The target was a DUF6795 domain-containing protein from Cellvibrionaceae.

Target sequence: MNKLTVIIILSFLSQEMFAMSFFNPGKTCVFSAVKAYVTYNGEPVKNATIIRRWEWKEEREERTQTDEHGYFEFPAAYESSVSRMLPIEIVIGQELFVVVDGTEKKIWAHAKRSADENSELKGREMKLSCELNEPMKTYGDYGLLQTLCSWEG

Starting minibinder: QNEEHKKFIKEQIKKSIEGIKFVLKQFEEYAKKYDNDDKDYKEAKEIAIEIVENYIRIVKIYAKALKQIENQ

A model of the two together, with the target as the first chain:
Amino acid sequence: MNKLTVIIILSFLSQEMFAMSFFNPGKTCVFSAVKAYVTYNGEPVKNATIIRRWEWKEEREERTQTDEHGYFEFPAAYESSVSRMLPIEIVIGQELFVVVDGTEKKIWAHAKRSADENSELKGREMKLSCELNEPMKTYGDYGLLQTLCSWEG
Amino acid sequence: QNEEHKKFIKEQIKKSIEGIKFVLKQFEEYAKKYDNDDKDYKEAKEIAIEIVENYIRIVKIYAKALKQIENQ
């Protein structure tokens, strides 16, 4: 038996099967596309900076702004896959912030445990309504999703 | 309830640390048979490092989440 194969098999057996992903050649979806409206007491939050931040191998971020209706969007973000022969666990740190009075207000925090687009909401597109006056809630059924946003479900 | 979420986070951290220990032990046993210039040794080392780095990243992500909940 190839000695490298033995190491791969033993590493595979050390990981939890439910959280494990086998990489295909290609890209990891580190943050799915987001389409959202931001409100404060029901009123659109206009021209606010939105920060999308994630950590896969390095911490990276992208910025956009809400429009006159409080709308913002981000396309899906992808990064290159690691070795395709490794059974590694995927956990990608994700955050969304609205900049309010010069301060980053967190509206989304999630540990994405799949490389697949839209896995954050179990296959649903991230079409969010984010009322800044709502408290952050934790959704245990979504693998430690914390958000003040709601979605069409 | 925050206590259920803290428990889940602590579980994930513990599992990741155990994964690190296991991979390092497996690499140590494998490495006893080879010198540092062997091609198979170098490949095994790179694989072990990648797996360990992934677990360390996972621990960091969950540690951040735990700190945020505990500071509420």
């Amino acid at each position: 038996m190839n000695k490298l194969t033995v190491i791969i098999i033993l590493s595979f057996l050390s990981q939890e099967m439910f959280a494990m992903s086998f990489f295909n050649p290609g890209k990891t979806c580190v943050f799915s596309a987001v389409k959202a409206y931001v409100t404060y007491n029901g009123e659109p939050v206009k021209n606010a900076t939105i920060i999308r931040r994630w950590e896969w191998k390095e911490e990276r971020e992208e910025r956009t702004q809400t429009d006159e209706h409080g709308y913002f969007e981000f396309p899906a973000a992808y990064e290159s896959s690691v070795s395709r022969m490794l059974p590694i666990e995927i956990v990608i740190g994700q955050e969304l912030f609205v900049v309010v009075d010069g301060t980053e207000k967190k509206i989304w925090a999630h540990a994405k445990r799949s490389a697949d687009e839209n896995s954050e909401l179990k296959g649903r597109e991230m079409k969010l309504s984010c009322e800044l006056n709502e408290p952050m809630k934790t959704y245990g059924d979504y693998g430690l999703l914390q958000t003040l946003c709601s979605w069409e479900g | 309830q925050n206590e259920e979420h803290k428990k889940f986070i602590k579980e994930q951290i513990k599992k990741s640390i155990e994964g690190i220990k296991f991979v390092l032990k497996q690499f140590e046993e494998y490495a006893k048979k080879y010198d540092n210039d062997d091609k198979d040794y170098k490949e095994a080392k790179e694989i072990a490092i990648e797996i360990v780095e992934n677990y360390i990243r996972i621990v960091k992500i969950y540690a951040k989440a735990l700190k945020q909940i505990e500071n509420q």

Nothing here was measured: the structures and all effects on binding are model predictions.

The first variant made two swaps in the binder's second helix, I51M and Y55S. I51 had grazed the target's I88, and Y55 its Q15 and E89. The ranking hardly moved, so the starting design remained the running best. M51 reached the target's I8 and F12, while S55 made no lasting contact, so a gain and a loss may have cancelled.

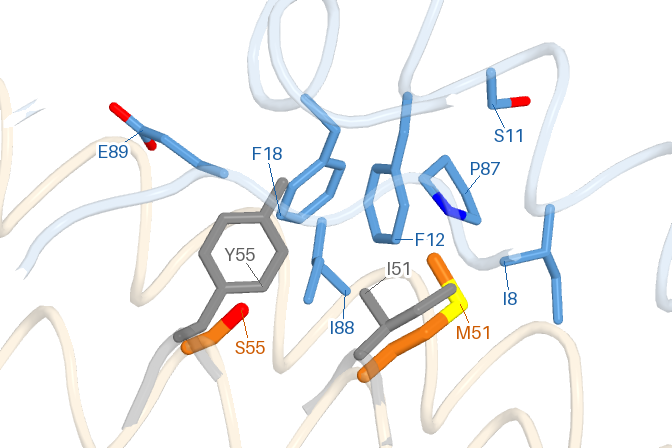
I51M and Y55S near the target's I8, F12, I88 and E89, with old side chains gray, new ones orange and target residues blue. Only one of the repeated predictions is pictured each time, with dashes for its possible hydrogen bonds; a bond that most other predictions lack is treated as absent in the text.

Next came I47L and I61T. I47 had rested on the target's L86, and I61 on its V91, I92 and G93. This variant ranked lower, and the model could not place the binder reliably. A polar threonine plausibly suited that nonpolar patch poorly, though the change of shape at 47 may also have mattered.

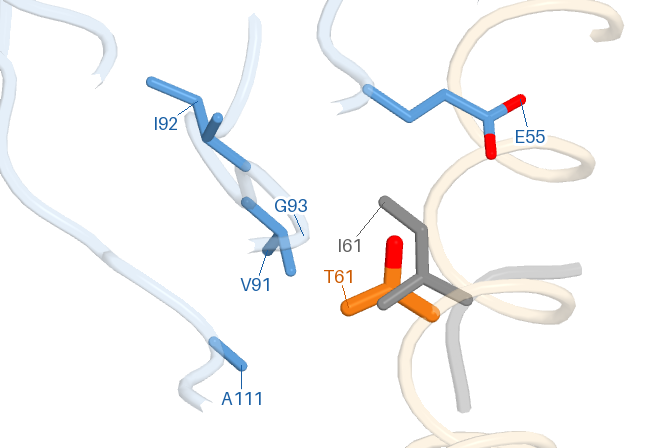
I61T beside the target's V91, I92 and G93.

I51L and K60R changed a light contact with the target's I88 and a salt bridge to its E55. Predicted binding was stronger, and this became the running best. L51 brushed the target's L86, P87 and I88, R60 kept the bridge, and binder Q68 picked up the target's K106. Arginine offers a carboxylate more hydrogen-bond donors than lysine does, but these small contact changes don't reveal which swap helped.

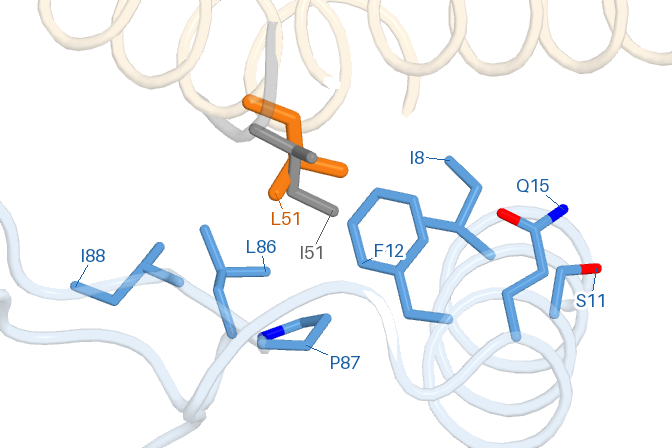
I51L near the target's L86, P87 and I88.

K15M was paired with E50W. K15 had skimmed the target's M17 and F18, while E50 formed a salt bridge with its R84 and leaned on L86. The predicted effect was strongly negative, with no dependable binding geometry. Replacing a paired charge with a bulky ring was a likely cause, although K15M could have contributed.

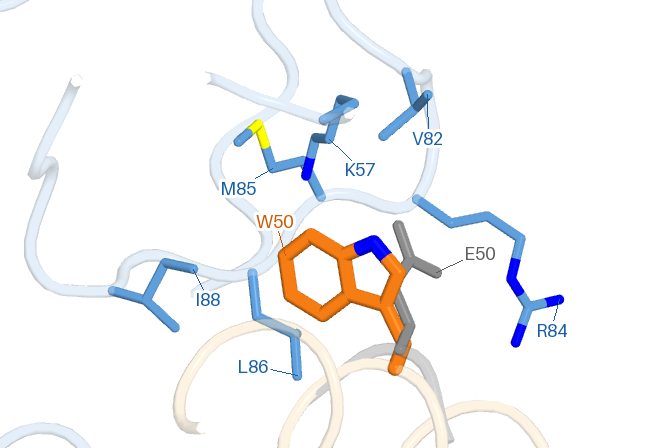
E50W by the target's R84 and L86.

K15R revisited that lightly engaged lysine, together with Y62I, where the tyrosine had lain against the target's V91. The pair ranked worse. R15 held no consistent contact, and I62 only grazed the target's L144. The shorter, branched isoleucine may have been unable to cover the surface that the ring had.

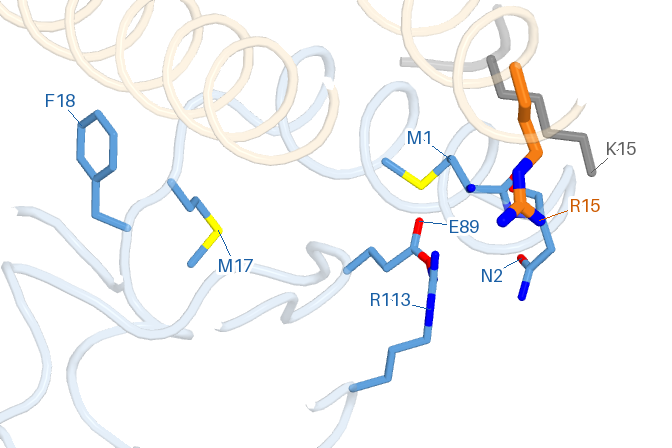
K15R near the target's M17 and F18.

In the variant with E43T and I61V, the glutamate had no regular partner, and the isoleucine sat on the target's V91, I92 and G93. Predicted binding was essentially unchanged, and neither swap was kept. T43 brushed the target's R84. V61 held its V91 and G93 and added A111, though binder Q68 lost K106. Valine is about the size of threonine, which hints that polarity mattered more than size at 61.

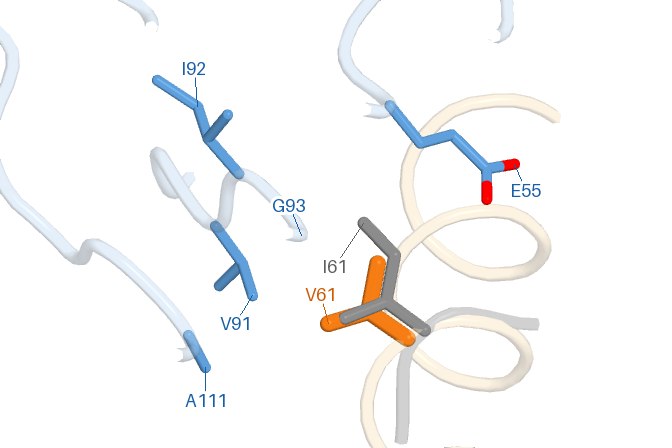
I61V among the target's V91, G93 and A111.

R57A and Y62F came together. R57 had lain along the target's E55 and W56, hydrogen-bonding to the backbone of W56 and V91, and Y62 had touched V91 too. This design ranked far lower, and its placement became uncertain. Alanine's side chain cannot make those hydrogen bonds, which probably hurt, but the missing tyrosine hydroxyl could share the blame.

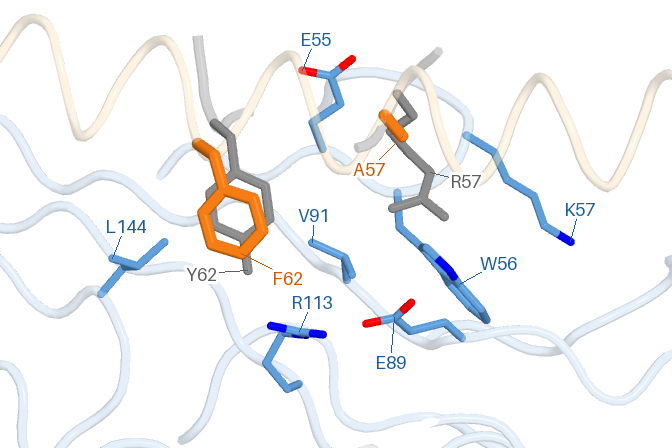
R57A and Y62F around the target's E55, W56 and V91.

S16V and F22L altered the first helix, where S16 had no stable contact and F22 just reached the target's F12. Predicted binding weakened. V16 found no partner, and L22 grazed the target's L13. Binder H5 traded the target's L144 for a hydrogen bond to the G140 backbone, and Q68 lost K106. Those distant changes suggest a shifted fit, without clearly explaining the drop.

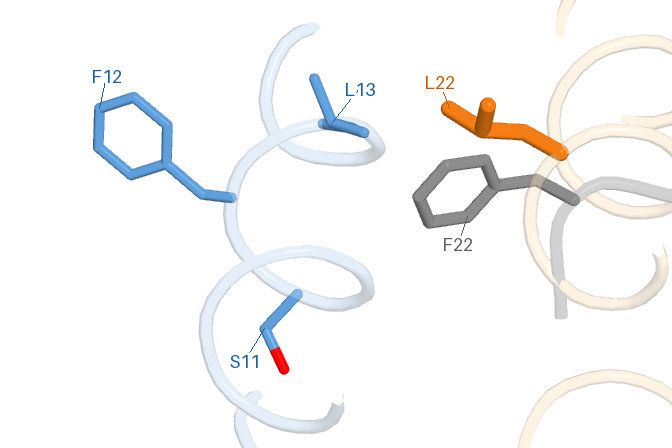
F22L near the target's S11, F12 and L13.

R57H changed the arginine bonded to the target's W56 and V91 backbone, and A65M an alanine that lightly met its Q146. The variant ranked higher and took over as the running best. H57 preserved both backbone bonds and the contacts with E55 and W56, suggesting that hydrogen bonding mattered more here than a full positive charge. M65 extended onto the target's A111 and L144, and binder K64 switched from the target's E95 to E55. The added nonpolar contact was a plausible source of the gain, though it was never tested alone.

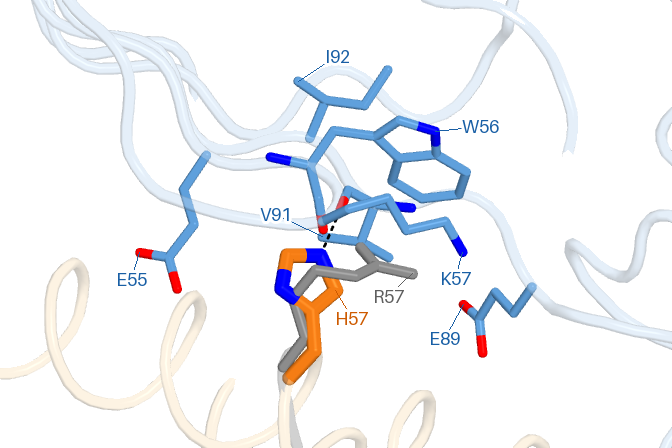
R57H beside the target's E55, W56 and V91.

H5M, S16K, Y55M and I58N were tried at once. H5 had touched the target's T138 and G140, Y55 its F12, and I58 its E89 and V91, while S16 had been free. The predicted effect was positive, so all four entered the running best. M5 lay against the target's T138 and L144, and M55 stayed on F12. K16 formed a salt bridge with the target's E89, and N58 hydrogen-bonded to that residue's backbone while retaining V91. Binder Q1 and Q26 also gained the target's T138 and S11, respectively. Engaging E89 through both charge and backbone may have helped, but no single swap can take the credit.

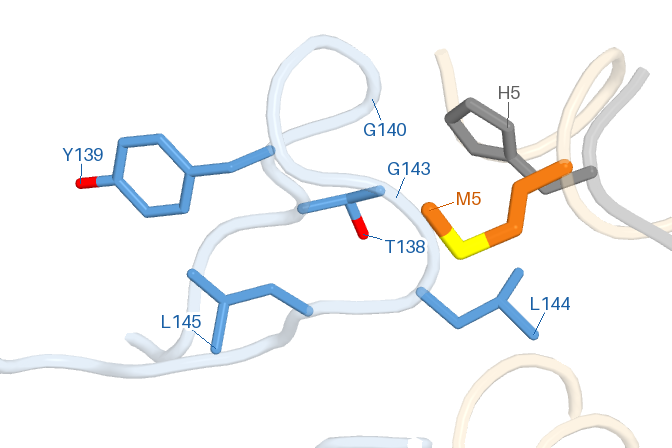
H5M near the target's T138, G140 and L144.

With A48E and I61L, the residues replaced had been brushing the target's I8 and resting on its E55, V91 and G93, respectively. The ranking fell. E48 pressed against I8, L61 exchanged E55 for I92, and binder Q1 and Q26 lost their contacts, although Y30 gained the target's L4 and I8. A charge beside nonpolar I8 may have been costly, or leucine may have fitted less well.

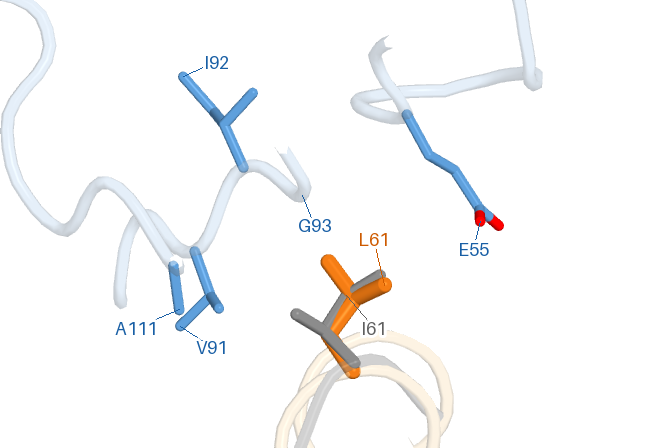
I61L against the target's V91, I92 and G93.

Another variant combined Y34W, E43D, K64E and Q72N. On the target, Y34 had touched K3 and I7, E43 had hydrogen-bonded to N2, K64 had bridged E55 and E59, and Q72 had hydrogen-bonded to Q146. It ranked about the same and was set aside. W34 moved to the target's L4, D43 only skimmed its N2 and T5, and E64 sat near the like-charged E55. N72 bonded to the target's M136 backbone, and binder M65 added L145 and Q146, perhaps offsetting the lost salt bridges.

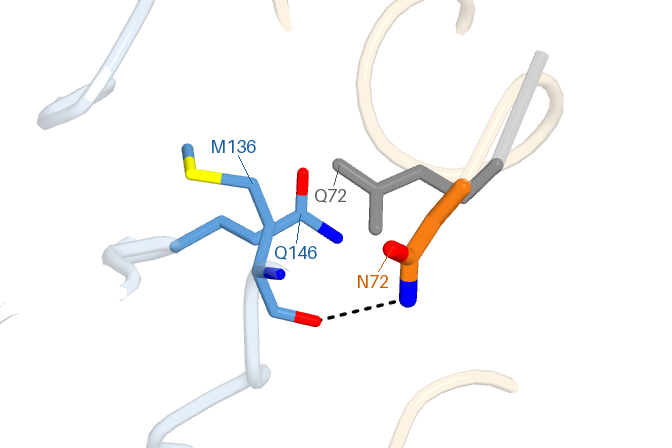
Q72N beside the target's M136 and Q146.

D35E changed a loop residue with no persistent contact, and I47V one nestled among the target's T5, I9, R84 and L86. The predicted effect was neutral, leaving the running best in place. E35 remained unengaged and V47 kept all four neighbors, so the smaller branched side chain seemed sufficient.

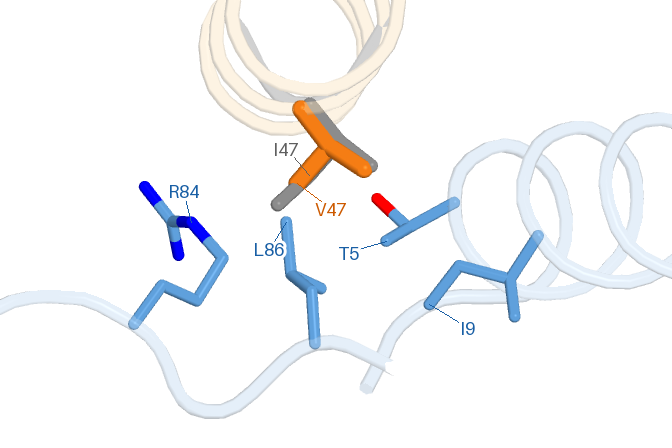
I47V among the target's T5, I9, R84 and L86.

N2L, E46A, N54A and M65Y followed. On the target side, N2 had hydrogen-bonded to T138, E46 had paired with R84, N54 had touched I88 and bonded to the E89 backbone, and M65 had covered A109, H110 and L144. Predicted binding was weaker. L2 and A46 made only glancing contacts, and A54 kept just I88. Y65 retained the methionine's neighbors and added backbone bonds to A109 and L144, which apparently did not make up for the polar interactions lost.

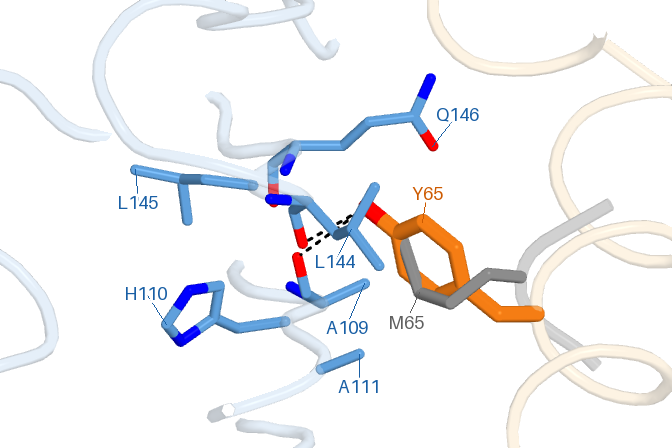
M65Y by the target's A109, H110 and L144.

F22M and E43K replaced a ring lying on the target's S11 and Q15 and an acid hydrogen-bonded to its N2. The ranking held level, and neither swap was carried forward. M22 kept both contacts, while K43 ended up near the target's positively charged R84. Position 43 thus appeared tolerant, having also taken threonine and aspartate in variants that ranked level.

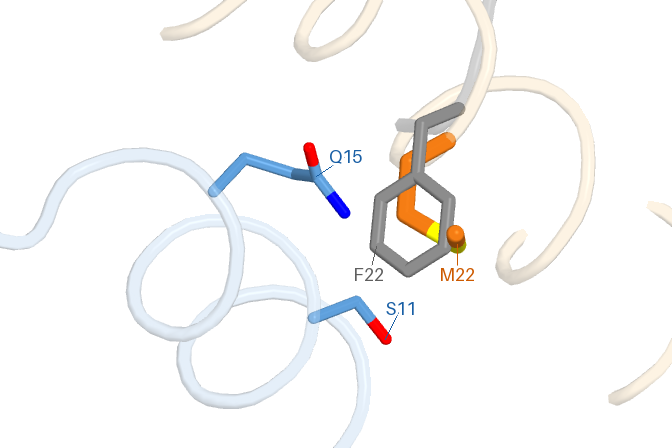
F22M beside the target's S11 and Q15.

M5R, E18P, Y34W and I47R were made together. M5 had rested on the target's T138 and L144, Y34 on its K3 and I7, and I47 among its T5, I9, R84 and L86, while E18 had no fixed partner. This variant ranked much worse. R5 shifted to the target's G140, and neither P18 nor W34 held a contact. R47 kept L86 but lost T5 and I9 and brought its charge close to R84. Repulsion, lost nonpolar contact and a proline inside the first helix were all plausible causes.

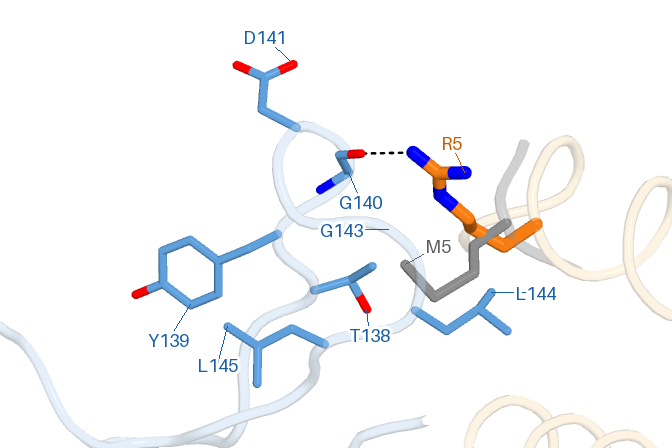
M5R near the target's T138, G140 and L144.

The best design overall carried H5M, S16K, I51L, Y55M, R57H, I58N, K60R and A65M. It ranked far higher than the start, and its interface was predicted with confidence.

Final sequence: QNEEMKKFIKEQIKKKIEGIKFVLKQFEEYAKKYDNDDKDYKEAKEIAIELVENMIHNVRIYAKMLKQIENQ

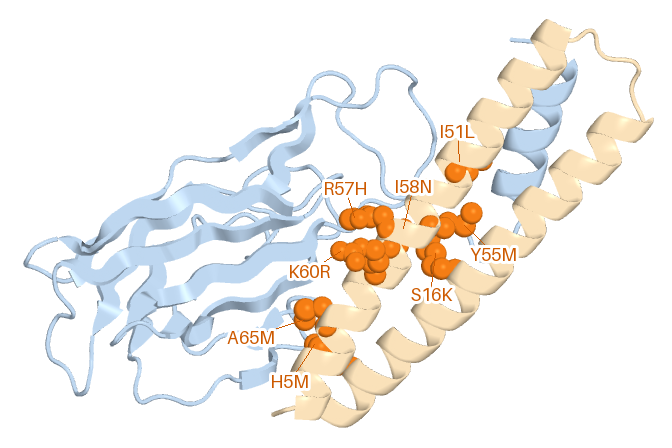
The whole final complex, with the target pale blue, the binder pale orange and side chains that differ from the start as orange spheres.

For this target, the predictions favored polar side chains that met exposed backbone: binder H57 at the target's W56 and V91, and N54 and N58 at its E89. Charges were complementary, with binder K16 facing the target's E89, R60 facing E55, and E46 and E50 facing R84. Nonpolar residues filled the rest: isoleucine or valine at binder positions 47 and 61, L51 and M55 against the target's F12, and M5 and M65 around its L144. Binder position 43 was forgiving.

The predictions argued against alanine at 57, threonine at 61, arginine at 47, proline in the first helix, and giving up the acids facing R84. Variants that replaced binder K15 or Y62 also ranked lower. Every swap came with at least one other, so these preferences for individual positions remain inferences.